Scientist: The target is a YolD-like family protein from Parolsenella, possibly just one domain of it: MPFSALNGYYDLVREQERTAEPRHAMTEERAERISRMLARLRKGDVISVVHYAHSAYVTTSGVVRQVDATFRTLELAGRGAAPGPRILFEDIWELDWQR

The starting nanobody, numbered sequentially along its chain, is: EVQLQASGGGLVQAGGSLRLSCAASGSLAGIFSVAWYRQSPGKERELVAKSDFNSTDYADSVKGRFTISNDAAKNTVDLQMNSLKPEDTAVYYCNAALFTIRGGGLSLDDVWGQGTQVTVSS

Modelled complex:
Amino acid sequence: MPFSALNGYYDLVREQERTAEPRHAMTEERAERISRMLARLRKGDVISVVHYAHSAYVTTSGVVRQVDATFRTLELAGRGAAPGPRILFEDIWELDWQR
Amino acid sequence: EVQLQASGGGLVQAGGSLRLSCAASGSLAGIFSVAWYRQSPGKERELVAKSDFNSTDYADSVKGRFTISNDAAKNTVDLQMNSLKPEDTAVYYCNAALFTIRGGGLSLDDVWGQGTQVTVSS
């Protein structure tokens, strides 16, 4: 296997990982759905969140700790001493309950 | 445009009851959090009760007499006021956090309703 072919594979993988996604515009219908779920969440609910982070959409799963109206964040529980993720409402694209 | 309306005020004798309602229109969803305030003439507006994520708090002067409740069917948050006293006489206002779209994303607006007069006679 030529060394240059192997380097091309690694470059292609890194380029795909750098590819940015543009933000999707929030529609009224989607915003209404997300809002209803946020209003119904309780501490301890297990959820999955699709949200914009860094330049692409990612999925984060966790246990709800707080829905903060002041900072407009959804906070999930952390592990050990580490703080959990805090997700801005404006970055949320999808929410779902998990079992 | 998101609007709040407080209603249910009136004249009642001491010891009586009234139920106030705070209704949202034009919002994406129901009321996320609510606070009730009251203001007597010549005094500052004071917090009476609030309901937020996983918590409900009352001013000491109304504890045990006033109760916040949610009516999901009507998309309202109500304030049940029992054992009313003349010192409860005031204009009552609701303030709520309501979901909206701003800048292409989900946000919250703090919105005030117009007040409703409560008068408790001796």
């Amino acid at each position: 296997m030529p060394f240059s072919a192997l380097n091309g594979y690694y470059d292609l993988v890194r380029e795909q990982e750098r590819t940015a996604e543009p933000r999707h515009a929030m529609t009224e219908e989607r915003a209404e759905r997300i809002s209803r779920m946020l209003a119904r969440l309780r501490k301890g609910d297990v959820i999955s969140v699709v949200h914009y982070a860094h330049s692409a959409y990612v999925t984060t799963s966790g246990v709800v700790r707080q829905v903060d109206a002041t900072f407009r964040t959804l906070e999930l529980a952390g592990r050990g001493a580490a703080p959990g993720p805090r997700i801005l409402f404006e970055d949320i694209w999808e929410l779902d309950w998990q079992r | 445009e998101v609007q709040l309306q407080a209603s249910g005020g009136g004249l009642v004798q001491a010891g009586g009851s009234l139920r106030l309602s705070c209704a949202a229109s034009g919002s994406l969803a129901g009321i996320f959090s609510v606070a009730w305030y009251r203001q007597s003439p010549g005094k500052e507006r004071e917090l009476v009760a609030k309901s937020d994520f996983n918590s409900t708090d009352y001013a000491d002067s109304v504890k045990g007499r006033f109760t916040i409740s949610n009516d999901a069917a009507k998309n309202t948050v109500d304030l049940q006021m029992n054992s009313l006293k003349p010192e409860d006489t005031a204009v009552y206002y609701c303030n709520a956090a309501l979901f909206t779209i701003r800048g292409g994303g989900l946000s919250l607006d703090d919105v005030w309703g117009q007040g409703t007069q409560v008068t408790v006679s001796s």

Every structure and binding outcome we discuss is computed, not measured.

The first variant changes the binder's Phe99 to Ile and Leu108 to Tyr, both in CDR3. Phe99 rests against the target's Ser35, Leu38 and Phe89, and Leu108 against its Ala69, Arg72 and Phe89. Is this worth synthesizing for tighter binding?

Colleague: No, it is predicted to bind far worse, with no reliable pose. Shrinking one side chain and enlarging another may spoil the fit around the target's Phe89, though either could be responsible.

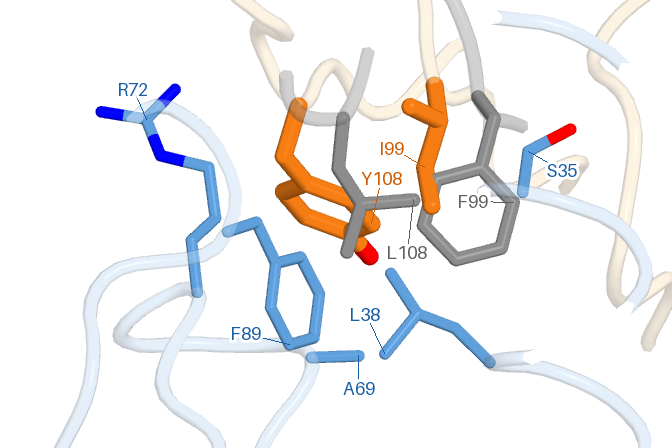
Phe99 to Ile and Leu108 to Tyr near the target's Leu38, Arg72 and Phe89, with old side chains gray, new ones orange and target residues blue. Here and below, any dashes link polar atoms that lie close in one sampled model; the text goes by what most predictions agree on, which may be fewer bonds.

Scientist: Next come Leu28 to Lys in CDR1, plus Gly104 to Leu, Ser107 to Thr and Leu108 to Met. Leu28 touches the target's Ala31, Gly104 pairs backbones with its Met26, and Ser107 hydrogen-bonds to its Arg72. Is this a gain-of-binding variant?

Colleague: No, predicted binding is about neutral, so the starting design remains the reference. Thr107 and Met108 reproduce the old contacts, suggesting that similar side chains fit there. Lys28 shifts to the target's Glu32, and Leu104 keeps the backbone bond while reaching its Arg23 and Ala25, without net benefit.

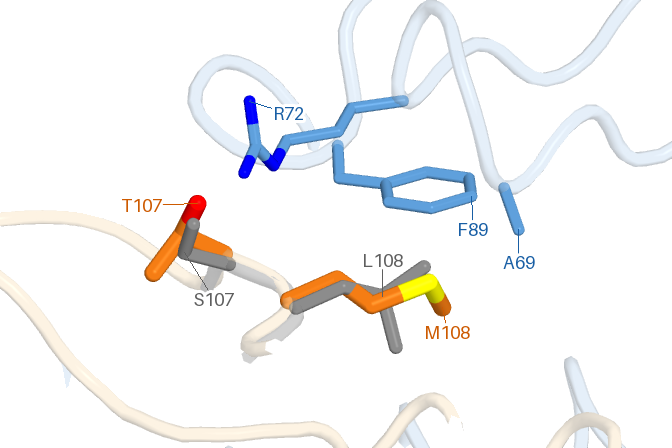
Leu108 to Met and Ser107 to Thr beside the target's Ala69, Arg72 and Phe89.

Scientist: Take Gly105 to Asn with Leu108 to Gly. Gly105 only grazes the target's Met26 and Glu90, while Leu108 lies against its Ala69, Arg72 and Phe89. Where does this land relative to the reference?

Colleague: Far below it in the predictions, without a dependable complex. Glycine removes the hydrophobic side chain and loosens the loop, a plausible cost, although Asn105 may contribute.

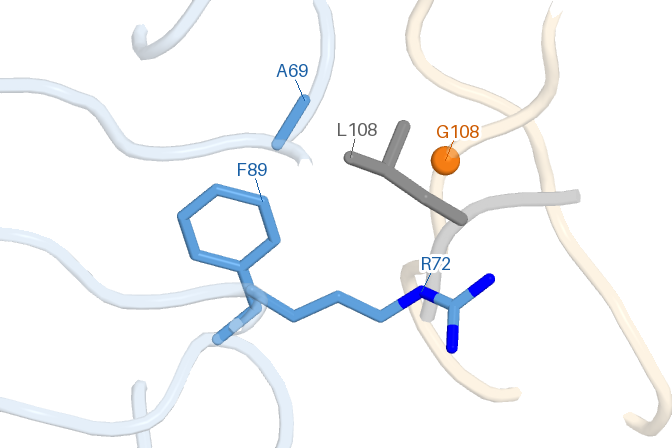
Leu108 to Gly beside the target's Ala69, Arg72 and Phe89.

Scientist: Now Asn54 to Leu in CDR2, with Gly105 to Tyr, Leu106 to Glu and Ser107 to Pro. Asn54 brushes the target's Arg42 and Lys43. Leu106 sits against its Ala31, Ile34 and Phe89 and pairs backbones with its Glu90. Which way does binding move?

Colleague: Sharply downward, as modelled, and no convincing pose emerges. Glu106 would put a charge on a greasy patch, and proline cannot supply serine's hydrogen bond. Either could matter.

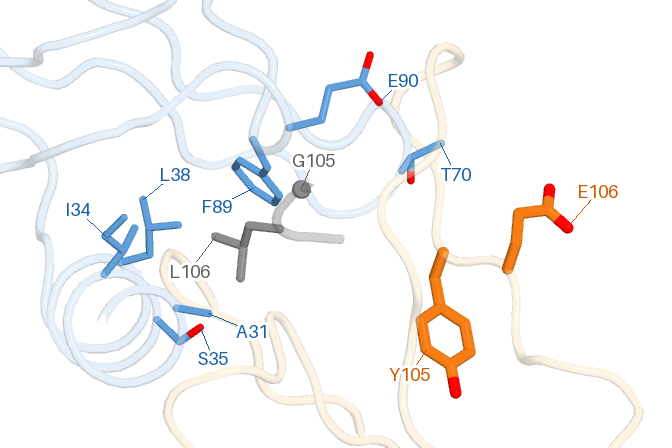
Leu106 to Glu and Gly105 to Tyr, laid onto the reference pose near the target's Ile34, Phe89 and Glu90.

Scientist: What about Phe53 to Leu, Gly105 to Leu, Leu106 to Gly and Ser107 to Phe? Phe53, in CDR2, lies along the target's Leu41, Arg42, Lys43, Gln66 and Val67, and the others span CDR3's contacts with its Phe89, Glu90 and Arg72. Is it worth making?

Colleague: No, expect much weaker binding, with no settled pose. Losing the Leu106 side chain and Ser107 hydroxyl could undermine CDR3, so this says little about position 53.

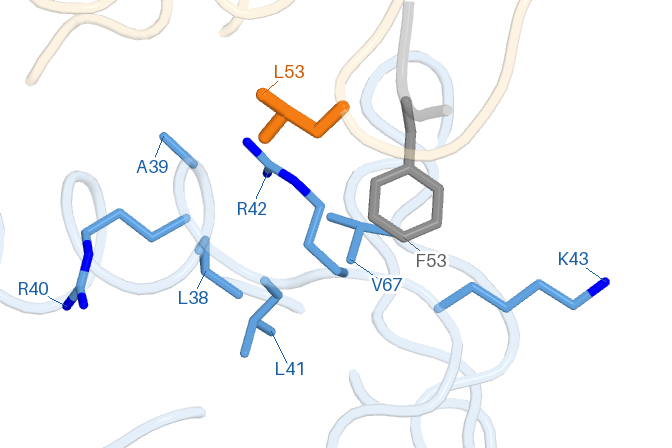
Phe53 to Leu near the target's Leu41, Arg42, Lys43 and Val67.

Scientist: Consider Phe32 to Leu and Phe53 to Tyr. Phe32, in CDR1, covers the target's Ala39, Val67 and Ala69, and Phe53 shares that Val67 contact. Does this count as a gain?

Colleague: Yes, it gains predicted binding and becomes the reference. Leu32 keeps the contact with the target's Ala39, and Tyr53 moves to its Arg40. The binder's Asn54 now hydrogen-bonds to the target's Arg42 and Leu41 backbone. The pair may let CDR2 settle into better polar contacts, but neither change earns the credit alone.

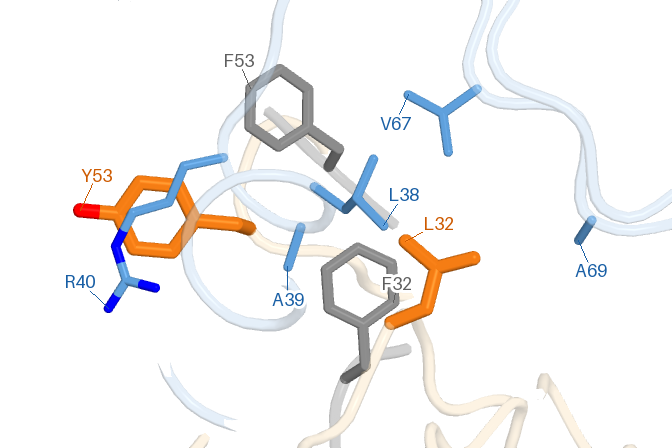
Phe53 to Tyr and Phe32 to Leu, with the old binder laid onto the new pose near the target's Ala39, Arg40 and Val67.

Scientist: From there, try Asn54 to Glu, Gly104 to Ser, Leu106 to Met and Leu108 to Ile. Asn54 makes those hydrogen bonds, Gly104 pairs with the target's Met26, and both leucines touch its Phe89. Where does this one land?

Colleague: Far below the reference, by prediction, with no trustworthy pose. Both leucine replacements stay hydrophobic, so shape may matter too, or the longer Glu54 may disrupt CDR2's hydrogen bonds.

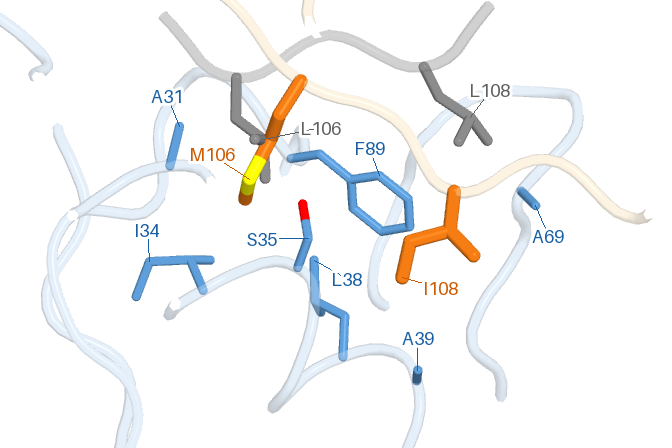
Leu106 to Met and Leu108 to Ile near the target's Ile34, Ala69 and Phe89.

Scientist: Next are Ala29 to Pro, Gly30 to Pro, Leu106 to Phe and Leu108 to Glu. Ala29 touches the target's Ala31 and Glu32, Gly30 skims its Ser35, and the leucines flank its Phe89. In which direction does binding go?

Colleague: Steeply down in the predictions, which find no clear placement. Consecutive prolines could distort CDR1, while extra bulk and charge could disturb CDR3's hydrophobic contacts.

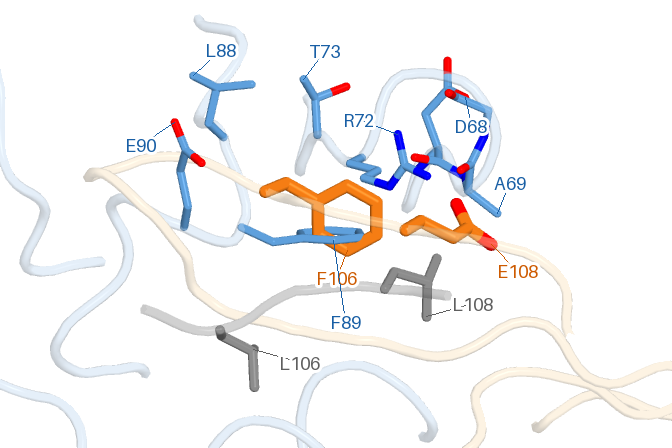
Leu106 to Phe and Leu108 to Glu, laid onto the reference pose near the target's Ala69, Arg72 and Phe89.

Scientist: Suppose we change Tyr53 to Asn and Gly105 to Arg. Tyr53 leans on the target's Arg40, and Gly105 hardly meets its Met26 and Glu90. Would that be worth synthesizing?

Colleague: No, it is predicted to bind worse. Asn53's backbone hydrogen-bonds to the target's Arg42, but Asn54 loses its bond to that residue. Arg105 forms a salt bridge with the target's Glu90 while approaching its positively charged Arg23. The lost bond and repulsion may outweigh the gains.

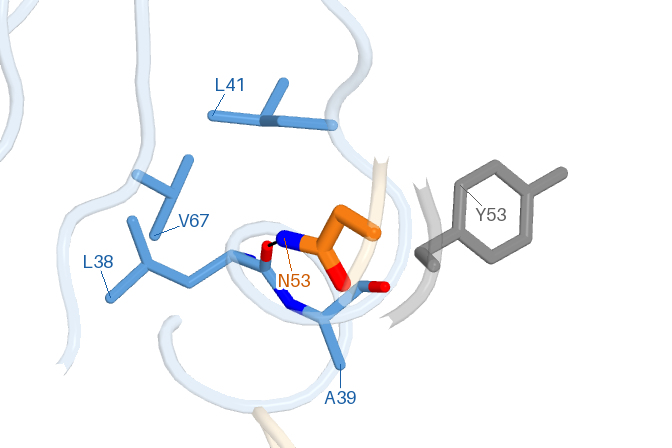
Tyr53 to Asn, with the old binder laid onto the new pose near the target's Leu38, Leu41 and Val67.

Scientist: Then Leu28 to Ala and Phe99 to Ser. Leu28 now only brushes the target's Glu32, while Phe99 sits against its Ser35, Leu38 and Phe89. Is that a gain of binding?

Colleague: No, the predicted loss is large, and the pose becomes uncertain. Phe99 is the likelier cause, since a small polar serine cannot cover the same hydrophobic surface.

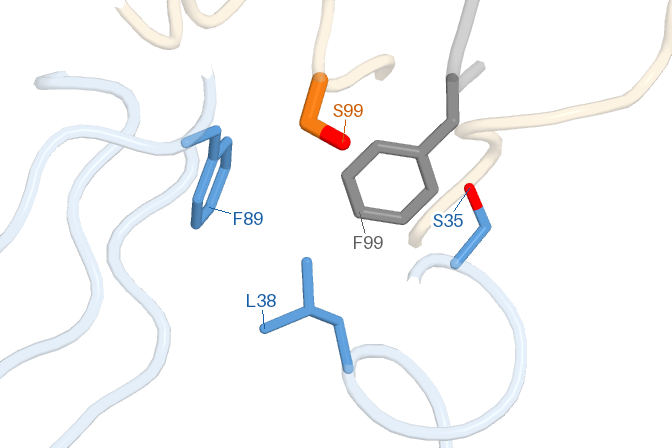
Phe99 to Ser, laid onto the reference pose near the target's Ser35, Leu38 and Phe89.

Scientist: Here we have Leu32 to Arg, Asn54 to Trp, Ile101 to Tyr and Gly104 to Gln. Leu32 touches the target's Ala39, Asn54 bonds to its Leu41 and Arg42, Ile101 contacts its Met26, Thr27, Glu28 and Ala31, and Gly104 pairs with that Met26. How does this compare with the reference?

Colleague: It falls below it in predicted binding. Arg32 hydrogen-bonds to the backbone of the target's Leu38, Ala39 and Leu41. But Trp54 trades hydrogen bonds for packing, Tyr101 keeps only the target's Met26 and Ala31, and Gln104 loses the backbone pairing. Those losses probably dominate.

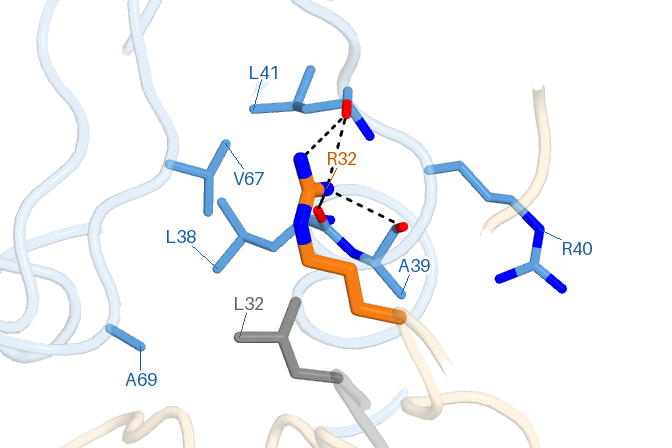
Leu32 to Arg near the target's Leu38, Ala39, Leu41 and Val67.

Scientist: Now Gly30 to Ser, Leu32 to Asn, Phe99 to His and Gly105 to Thr. The glycines make only glancing contact, Leu32 meets the target's Ala39, and Phe99 its Ser35, Leu38 and Phe89. Which way does binding shift?

Colleague: Far downward, as computed, with no credible pose. Histidine keeps a ring but is more polar, which may suit that patch poorly. Asn32 also gives up hydrophobic character, so the blame is unresolved.

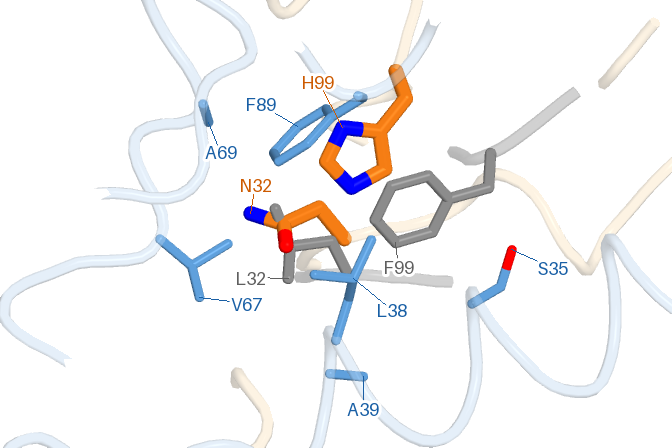
Phe99 to His and Leu32 to Asn, laid onto the reference pose near the target's Leu38, Ala39 and Phe89.

Scientist: Take Asn54 to Asp with Leu106 to Gly. Asn54 bonds to the target's Leu41 and Arg42, and Leu106 nestles against its Ala31, Ile34 and Phe89. Should I synthesize it for tighter binding?

Colleague: No, it is expected to bind far worse and has no reliable pose. Every replacement of Leu106 so far accompanies a large drop, so I suspect the missing leucine.

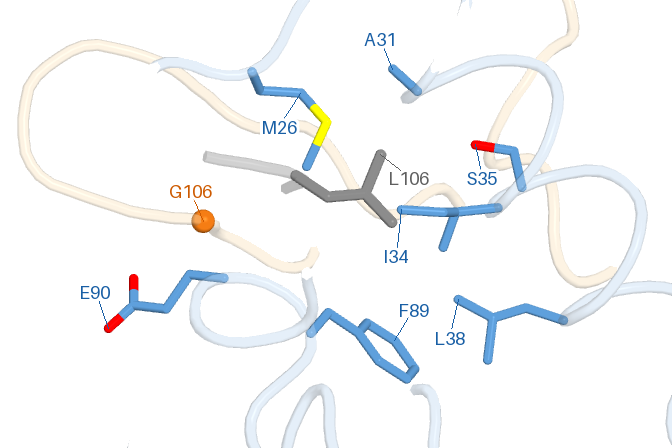
Leu106 to Gly, laid onto the reference pose near the target's Ala31, Ile34 and Phe89.

Scientist: What about Val34 to Ser, Tyr53 to Asn, Asn54 to Asp and Gly105 to Arg? Val34 has no steady target contact. Tyr53 touches the target's Arg40, Asn54 bonds to its Leu41 and Arg42, and Gly105 skims its Met26 and Glu90. Does this gain binding?

Colleague: Yes, predicted binding improves, and this becomes the reference. Asn53 hydrogen-bonds to the backbone of the target's Leu38 and Leu41, and through its own backbone to Arg42. Asp54 bonds to the target's Lys43 backbone, Arg105 forms a salt bridge with its Glu90, and Leu32 shifts onto its Ala69 and Phe89.

Asn53 and Arg105 fared worse as a pair, so Ser34, Asp54 or both make the difference. Aspartate may suit this positively charged target loop, while Ser34, still out of contact, could act indirectly.

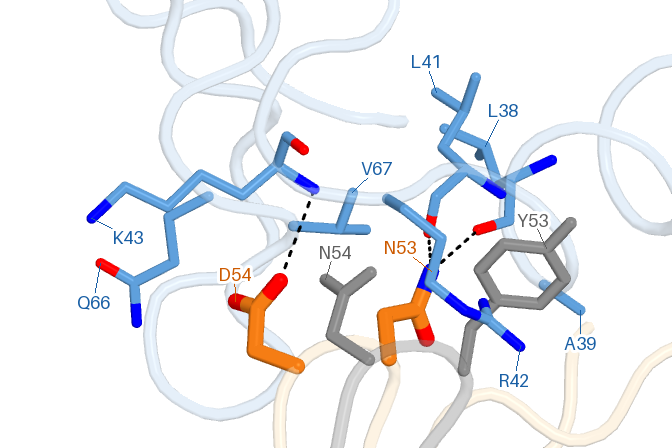
Tyr53 to Asn and Asn54 to Asp, with the old binder laid onto the new pose near the target's Leu38, Leu41, Arg42 and Lys43.

Scientist: Next, Gly30 to Gln, Ile31 to Val, Ile101 to Ser and Leu108 to Ala. Gly30 and Ile31 graze the target's Ala39, Ile101 touches its Glu28 and Ala31, and Leu108 its Ala69, Arg72 and Phe89. Where does this land?

Colleague: Below the reference, in the predictions. Gln30 reaches the target's Ser35 and Arg36, Val31 changes little, and the binder's Asp109 gains a salt bridge with the target's Arg72. However, Ser101 nearly loses contact, and Ala108 keeps its backbone bond but packs only against the target's Phe89. The smaller side chains probably give up too much packing.

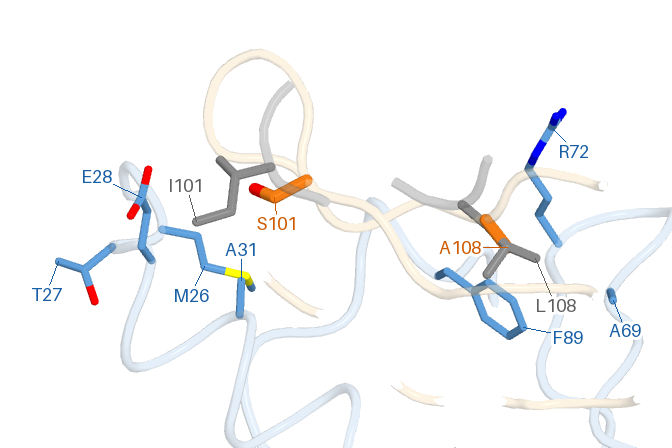
Leu108 to Ala and Ile101 to Ser near the target's Glu28, Ala31, Arg72 and Phe89.

Scientist: Consider Leu28 to Phe, Ala29 to Val, Asn53 to His and Leu108 to Val. Leu28 touches the target's Ala31 and Ser35, and Ala29's backbone bonds to its Glu32 and Ser35. Asn53 bonds to its Leu38, Leu41 and Arg42, and Leu108 holds the same contacts as before. Which direction does binding take?

Colleague: Downward, as modelled. Phe28 makes no steady contact, and Val29 loses the bond to the target's Glu32. His53 keeps the bonds to the target's Leu38 and Leu41 but not Arg42, and Asp54 lets go of its Lys43. Val108 no longer reaches the target's Ala69 or Phe89. These losses likely add up.

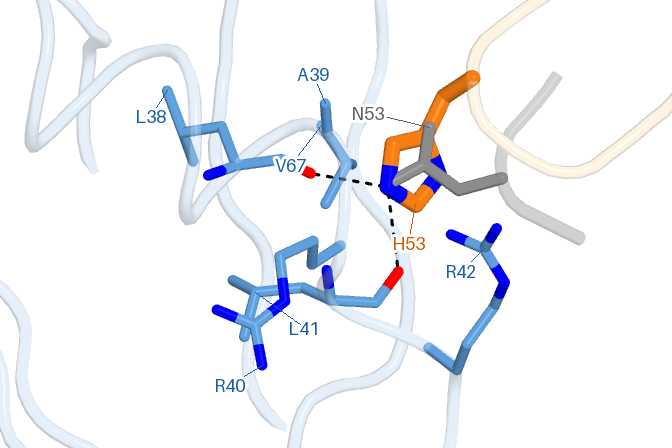
Asn53 to His near the target's Leu38, Ala39, Leu41 and Arg42.

Scientist: Which design is best overall?

Colleague: The one carrying Phe32 to Leu, Val34 to Ser, Phe53 to Asn, Asn54 to Asp and Gly105 to Arg. It is predicted to bind far better than the start, with a confidently modelled interface: EVQLQASGGGLVQAGGSLRLSCAASGSLAGILSSAWYRQSPGKERELVAKSDNDSTDYADSVKGRFTISNDAAKNTVDLQMNSLKPEDTAVYYCNAALFTIRGGRLSLDDVWGQGTQVTVSS

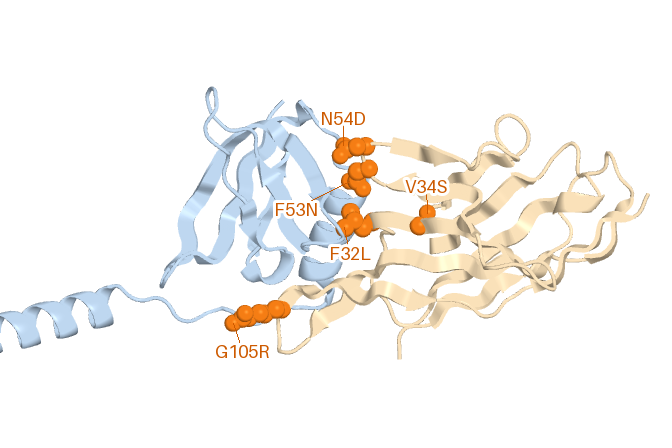
The whole final complex, with the target pale blue, the binder pale orange and side chains that differ from the start as orange spheres.

Scientist: So what does this target want from a binder?

Colleague: The predictions favor hydrophobic side chains around the target's Phe89: the binder's Phe99, Leu106 and Leu108, joined by Leu32. Methionine looks tolerable at 108. They also favor Ile101 against the target's Ala31, and backbone bonds from the binder's positions 29, 104 and 108.

In CDR2, they favor compact, polar Asn53 and Asp54 bonding to the target's backbone from Leu38 to Lys43. That preference is seen only alongside the binder's Ser34 and Arg105, the latter paired with the target's Glu90, so keep those four together.

They disfavor replacing Phe99 or Leu106, and shrinking, branching near the backbone or adding a charge or ring at 108. Since every variant combines changes, these preferences are inferences from the overall pattern.